# Side-chain swaps in a minibinder against a Limosilactobacillus protein adenylyltransferase

The target was a protein adenylyltransferase from Limosilactobacillus.

Target sequence: MENDQFFRRFCYPNGCLKNKLEIHDAQQLATWEFQTVCQQIQLILTHAPRIGSLNDLCLVHQQLFGSIYSWAGQVRTDYDLHKRTGGMDFFAQPAATIPLAWQYIENELLQPMLKRKQPTANEYMKLLDNVNTLHPFREGNGRSTKTFLQLVAMQHHQYLHFPRHQMKLIVALNAANYQGMAEQIQLINSDDAVRNYDQEVPFNDHQQTICGHHFTSQAAYRIARDSVLFNLYEGWQPNDTDIRKALGLSN

Starting binder sequence: SNKSYEELRDELLQKRKDMDPKLDTEEKAITLYLIFMEFAKVMRQDLSEEEFRKVVEKLIAAVDGLS

This is the structural model for those sequences.
Amino acid sequence: MENDQFFRRFCYPNGCLKNKLEIHDAQQLATWEFQTVCQQIQLILTHAPRIGSLNDLCLVHQQLFGSIYSWAGQVRTDYDLHKRTGGMDFFAQPAATIPLAWQYIENELLQPMLKRKQPTANEYMKLLDNVNTLHPFREGNGRSTKTFLQLVAMQHHQYLHFPRHQMKLIVALNAANYQGMAEQIQLINSDDAVRNYDQEVPFNDHQQTICGHHFTSQAAYRIARDSVLFNLYEGWQPNDTDIRKALGLSN
Amino acid sequence: SNKSYEELRDELLQKRKDMDPKLDTEEKAITLYLIFMEFAKVMRQDLSEEEFRKVVEKLIAAVDGLS
């Protein structure tokens, strides 16, 4: 697909993503999307649907983004995605070979994990890298992937807790060093595993608010916060100002 | 060869896009996916030019061996 065709397919003339709300201002759209997705993360964690296949990633994405984008829950078939950040390149699975990636992730990674009593942190990190690289949607791949992984963890009575300072996690991710990634996360085995290791971080987010959205579930707050931070650190080497802005915190 | 970093990168990207997803065996399909994952890993790391060239040339040869 040529760049002009790709742009006109997905964007209004000013570069704002086309959306069901007909919001033409990119900042207004970003604010609306953030609030909506945070609400949907809280709802999906409350319902806690069981994950039975990789197709459930599409259902998660549809629930998070379906009120905003016509392409929500739809796997790419005829365009490719590439991002350049920090002098490094992220190449998503080419659309033409997504069926090969889908088959591998489903049969070799996900299905064995669903059958295991207690998947390991290493297994979750390997699944994260493969699904993140698959990058099946136009946008929202990070949040839908993280929500999907948390749903898998929750049906095993586990919780994935990401660090607040994720530079070492992202360095390990970029190297496909799954043991190094596992050392940066905490995998908690218990239904009461929503823990306060957030209080060990100097970052002030005990208010359970992110960019004006107030959470009534600590688990949903943590998933939303960790998804914001993961995306920010994928952009490489954020400073404290960047972190505060991404979370909507006063300086 | 004396190809630049950018030329090797672009060659691997083109071969990846030209891959036939309907390979004749499951083994070849798994191998092709794993080659892509190694390519994706290389591109998101800060490797020296020599290290990058060696890895990319090996991956290109592996892709050529599948067809």

All structures and changes in binding described here were computed, and none was measured experimentally.

## 1. F52K

Against the starting sequence, F52K held a large advantage in predicted binding. Phe52, on binder helix 3, had made no steady contact, whereas lysine hydrogen-bonded to the backbone of target Gly87, plausibly securing that loop. Elsewhere, binder Arg16 and Leu23 gained contacts while Leu13 and Tyr33 lost some packing, so the new bond may not explain everything. This design became the parent sequence.

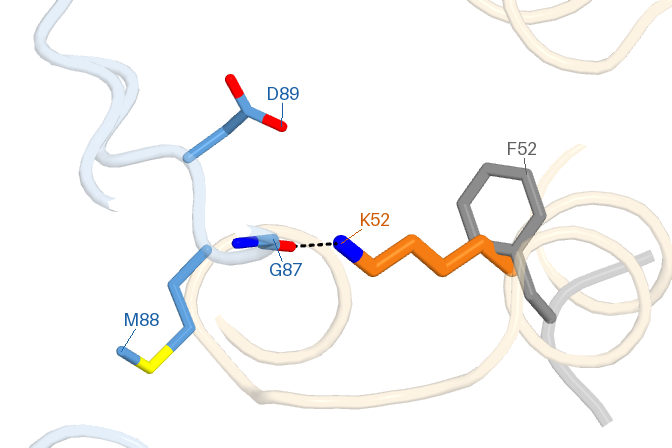
F52K beside target Gly87, Met88 and Asp89, with the old side chain gray, the new one orange and target residues blue. Throughout, dashed lines are the polar contacts of just the one model drawn; the text counts only contacts that most of the models share.

## 2. F36I

The computed affinity of the F36I design fell far below that of the parent sequence. Phe36, on binder helix 2, had rested against target Phe91, Ala92, Gln93, Pro94 and Thr133. With isoleucine, the binder could not be placed reliably, suggesting that a smaller, branched side chain could not replace the broad ring. The swap was discarded.

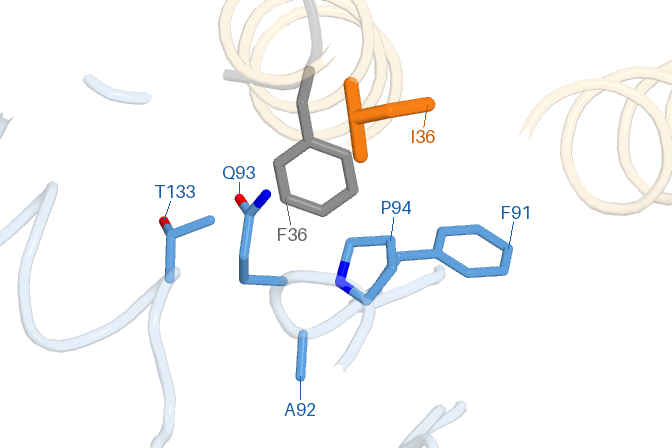
F36I with target Phe91, Ala92, Gln93, Pro94 and Thr133.

## 3. R44I and K52L

Together, R44I and K52L were flagged for a large predicted loss of affinity. Arg44, on binder helix 2, had formed a salt bridge with target Asp129 and hydrogen bonds to Thr133 and the backbone of Leu173 and Asn174. Hydrocarbon side chains could reproduce neither these bonds nor that of binder Lys52. No dependable complex emerged, the swaps' effects could not be separated, and both were dropped.

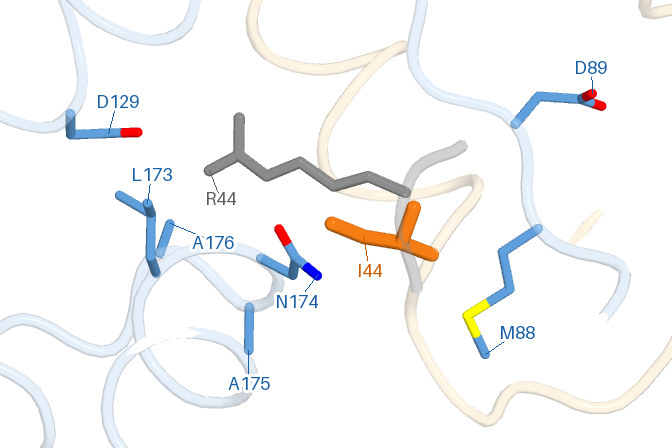
R44I with nearby target residues, including Asp89, Asp129, Leu173 and Asn174.

## 4. F39I and R44W

The binder with F39I and R44W was expected to bind far less avidly than the parent sequence. On helix 2, it gave up the ring that had lain against target Phe91 and the charge that had paired with target Asp129. Either loss could have mattered, but the binding mode was too uncertain to interpret. Neither swap was kept.

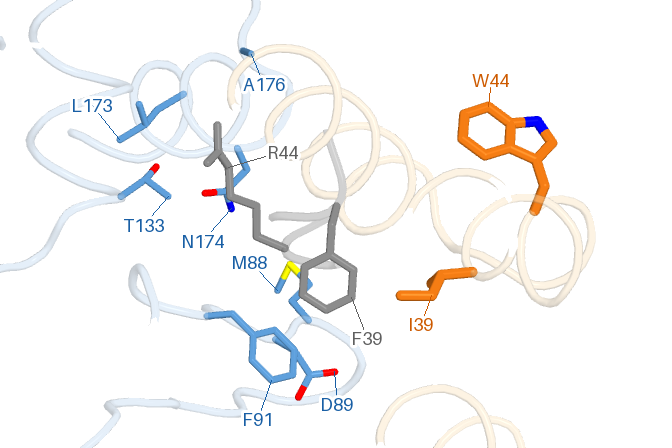
R44W and F39I laid onto the parent pose, near target Asp89, Phe91, Thr133 and Asn174.

## 5. M37T and R44L

The design carrying M37T and R44L was predicted to bind much less tightly than the parent sequence. Met37, on binder helix 2, had touched target Asp129, Asn130 and Thr133. Threonine offered less reach, and leucine lacked arginine's polar tip, so both may have weakened the same patch. No reliable placement was available to confirm this, and the parent sequence stood.

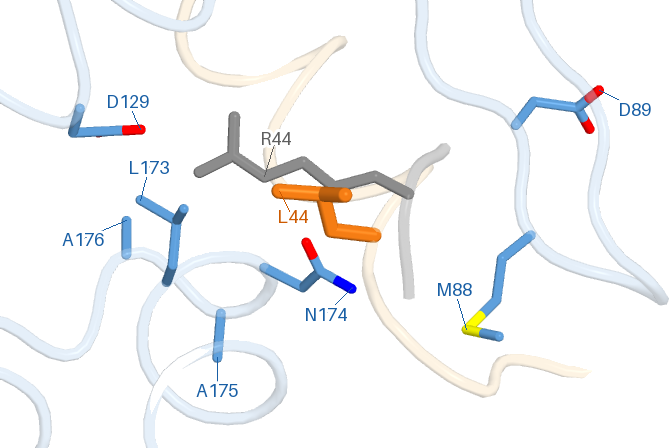
R44L laid onto the parent pose, near target Asp89, Asp129, Leu173 and Asn174.

## 6. Y33R and A40E

In the models, Y33R with A40E lowered affinity sharply relative to the parent sequence. On binder helix 2, Tyr33 had packed against target Leu100, Ala101 and Tyr104 and hydrogen-bonded to Asn130, while Ala40 had only grazed target Asp89, Phe91 and Thr133. Burying new charges at either site may have been costly, although no trustworthy complex was obtained. Both swaps were set aside.

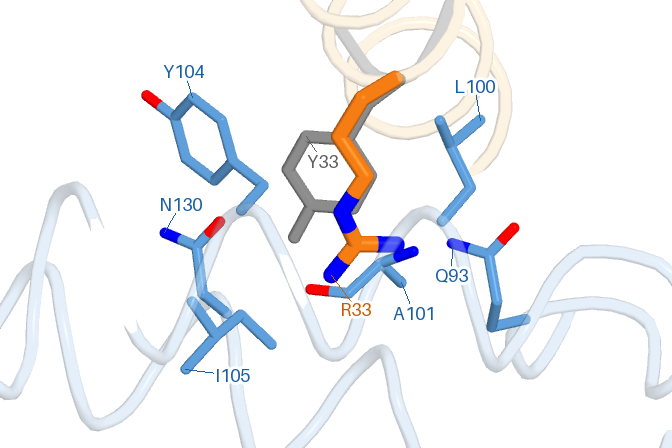
Y33R laid onto the parent pose, near target Leu100, Ala101, Tyr104 and Asn130.

## 7. R44K

Between R44K and the parent sequence, predicted binding strongly favored the parent, which was retained. Lysine preserved the salt bridge to target Asp129 and the backbone pairing with Asp89, but lost the hydrogen bonds to Thr133, Leu173 and Asn174. Binder Gln45 also lost contact with target Asn174. Positive charge alone thus appeared insufficient, probably because arginine's flat guanidinium group can donate hydrogen bonds to more widely spaced partners.

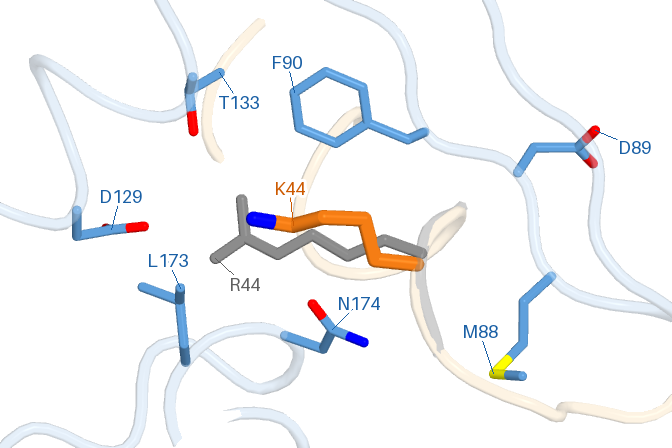
R44K with target residues including Asp89, Phe90, Asp129, Thr133 and Asn174.

## 8. E26K

The modeled affinity of the E26K design improved over that of the parent sequence. Glu26, on binder helix 2, had sat near the likewise negative target Glu108, and lysine replaced this likely repulsion with a salt bridge. That apparently outweighed the loss of packing by binder Leu23 and Gln45 and of a bond from the Arg44 backbone to target Asn174. E26K joined F52K in the parent sequence.

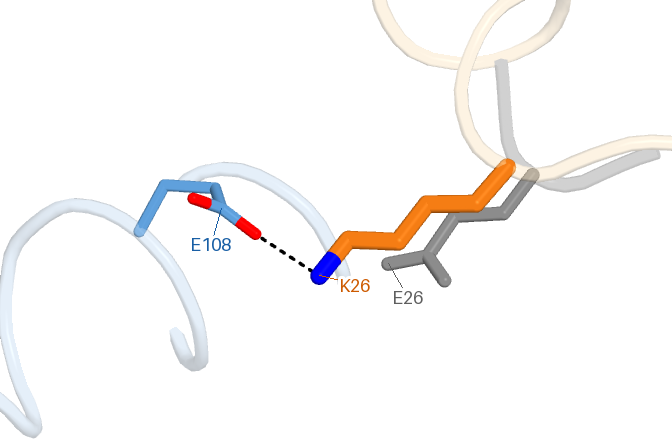
E26K with target Glu108.

## 9. M37I

M37I was flagged for a steep drop in predicted affinity. Methionine had contacted target Asn130 and Thr133, but isoleucine reached only Thr133, and new contacts from binder Arg16 and Leu23 did not compensate. The site seemed to prefer a long, flexible side chain to one branched near the backbone, consistent with the earlier design containing M37T. The swap was rejected.

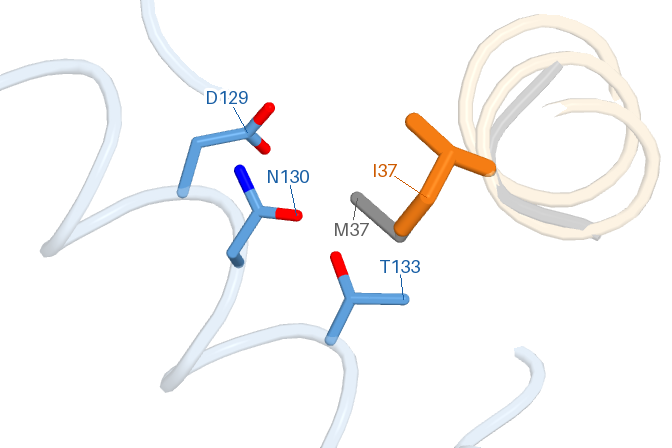
M37I with target Asp129, Asn130 and Thr133.

## 10. R16Y and D20Y

With R16Y and D20Y, the binder was expected to bind more avidly than the parent sequence. On binder helix 1, Arg16 had only brushed the target, whereas Tyr16 hydrogen-bonded to target Gln93 and lay against Pro94, Thr97 and Leu100. Binder Tyr20 kept aspartate's contact with target Thr97 and added Leu100. The rings probably covered this fairly nonpolar surface better, although neighboring contacts also shifted and neither swap was tested alone. Both entered the parent sequence.

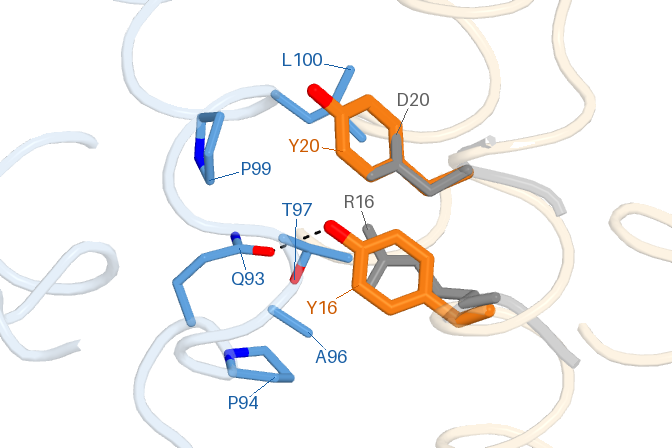
R16Y and D20Y with target residues including Gln93, Pro94, Thr97 and Leu100.

## 11. A29L and R44Y

The design combining A29L and R44Y was predicted to bind far less tightly than the parent sequence. Ala29, on binder helix 2, had scarcely reached target Leu100, whereas binder Arg44 had held the polar network around target Asp129. Losing arginine was the likelier cause, given R44K, but the design had no reliable pose and leucine could also have contributed. Neither swap was retained.

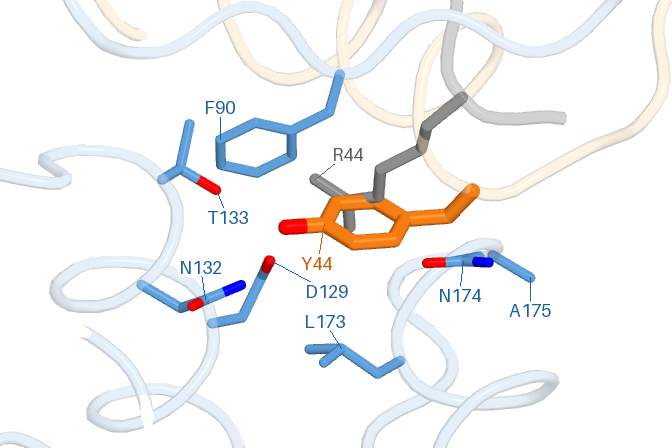
R44Y laid onto the parent pose, near target Asp129, Thr133, Leu173 and Asn174.

## 12. K41N

K41N left computed affinity essentially unchanged. Lys41, on binder helix 2, had lain against target Ala175 and Ala176. Asparagine kept only the Ala176 contact, while binder Arg44 gained one with target Phe90. Lysine had formed no salt bridge, which may explain why its charge was dispensable. The parent sequence remained as it was.

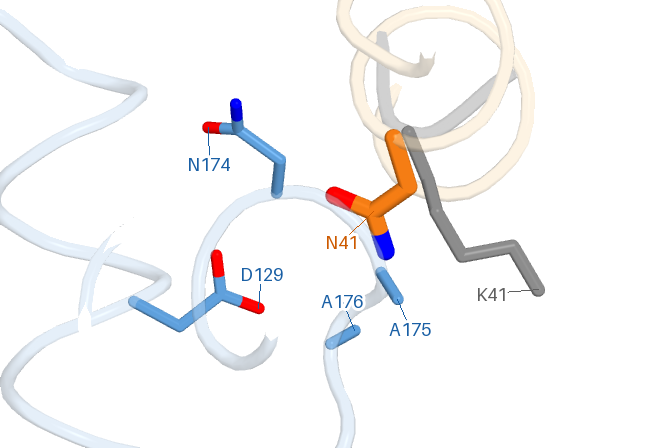
K41N with target Asp129, Asn174, Ala175 and Ala176.

## 13. A29F

A29F and the parent sequence roughly tied in predicted binding. Phenylalanine settled against target Leu100, which alanine had only skimmed. There was evidently room for a ring, but the contacts did not explain why the extra packing brought no benefit. The swap was not carried forward.

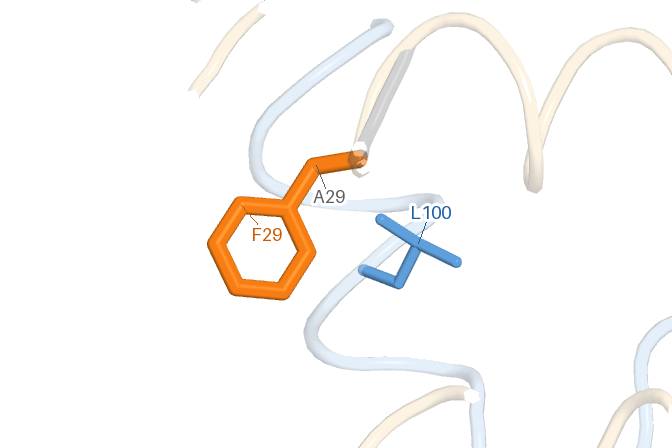
A29F with target Leu100.

## 14. Y20F

The modeled affinity of the Y20F design was on par with that of the parent sequence. Phenylalanine maintained the packing against target Thr97 and Leu100 and also reached Pro99, suggesting that the tyrosine hydroxyl contributed little. The parent sequence kept Tyr20.

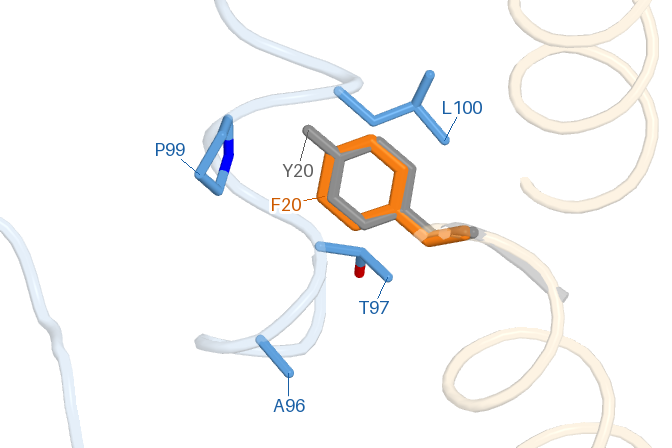
Y20F with target Ala96, Thr97, Pro99 and Leu100.

## 15. L32I and Y33D

L32I with Y33D was flagged for a predicted loss of affinity. On binder helix 2, Ile32 met target Leu100 more faintly than leucine had. Binder Asp33 still touched that residue but lost tyrosine's packing against target Ala101 and Tyr104 and its hydrogen bond to Asn130. Binder Tyr16 also lost contact with target Leu100. Thinner coverage of this target helix was a plausible cause, though neither swap was isolated. Both were discarded.

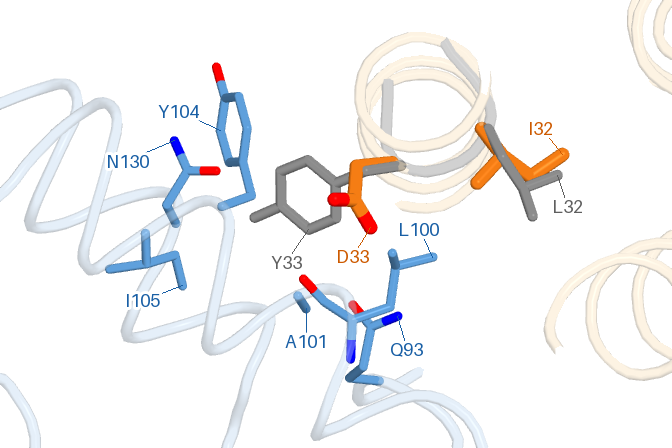
Y33D and L32I with target residues including Leu100, Ala101, Tyr104 and Asn130.

## The best design and what the predictions favored

The best design carried R16Y, D20Y, E26K and F52K. Its interface was modeled with confidence, and it was predicted to bind far better than the starting sequence.

Final binder sequence: SNKSYEELRDELLQKYKDMYPKLDTKEKAITLYLIFMEFAKVMRQDLSEEEKRKVVEKLIAAVDGLS

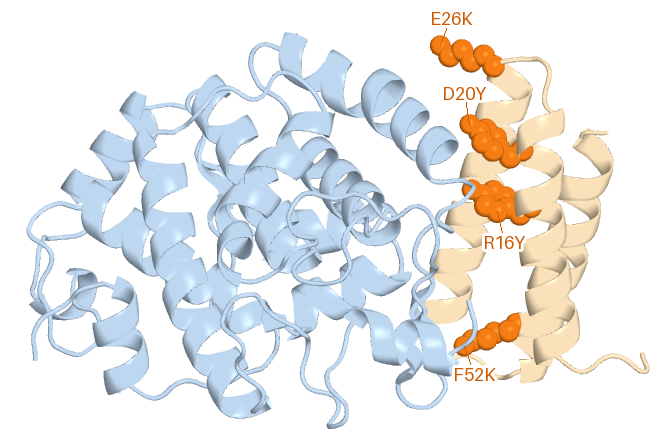
The final complex, with the target pale blue, the binder pale orange and the side chains from R16Y, D20Y, E26K and F52K as orange spheres.

The predictions favored an interface centered on binder helix 2. Single swaps supported arginine at 44 for the polar network around target Asp129, phenylalanine at 36 against target Ala92 to Pro94, and flexible methionine at 37 against target Asn130 and Thr133. Binder Tyr33 also appeared important, although it was changed only in paired swaps. Around this core, the models preferred lysine at 52 beside the backbone of target Gly87, lysine at 26 opposite target Glu108, and aromatic rings at 16 and 20, taken together, over target Thr97 and Leu100.

The binder tolerated phenylalanine at 20 or 29 and asparagine at 41 without predicted gain. The predictions argued against negative charge facing target Glu108, isoleucine at binder position 36 or 37, every tested replacement of Arg44, even lysine, and, more tentatively, a charged residue at 33.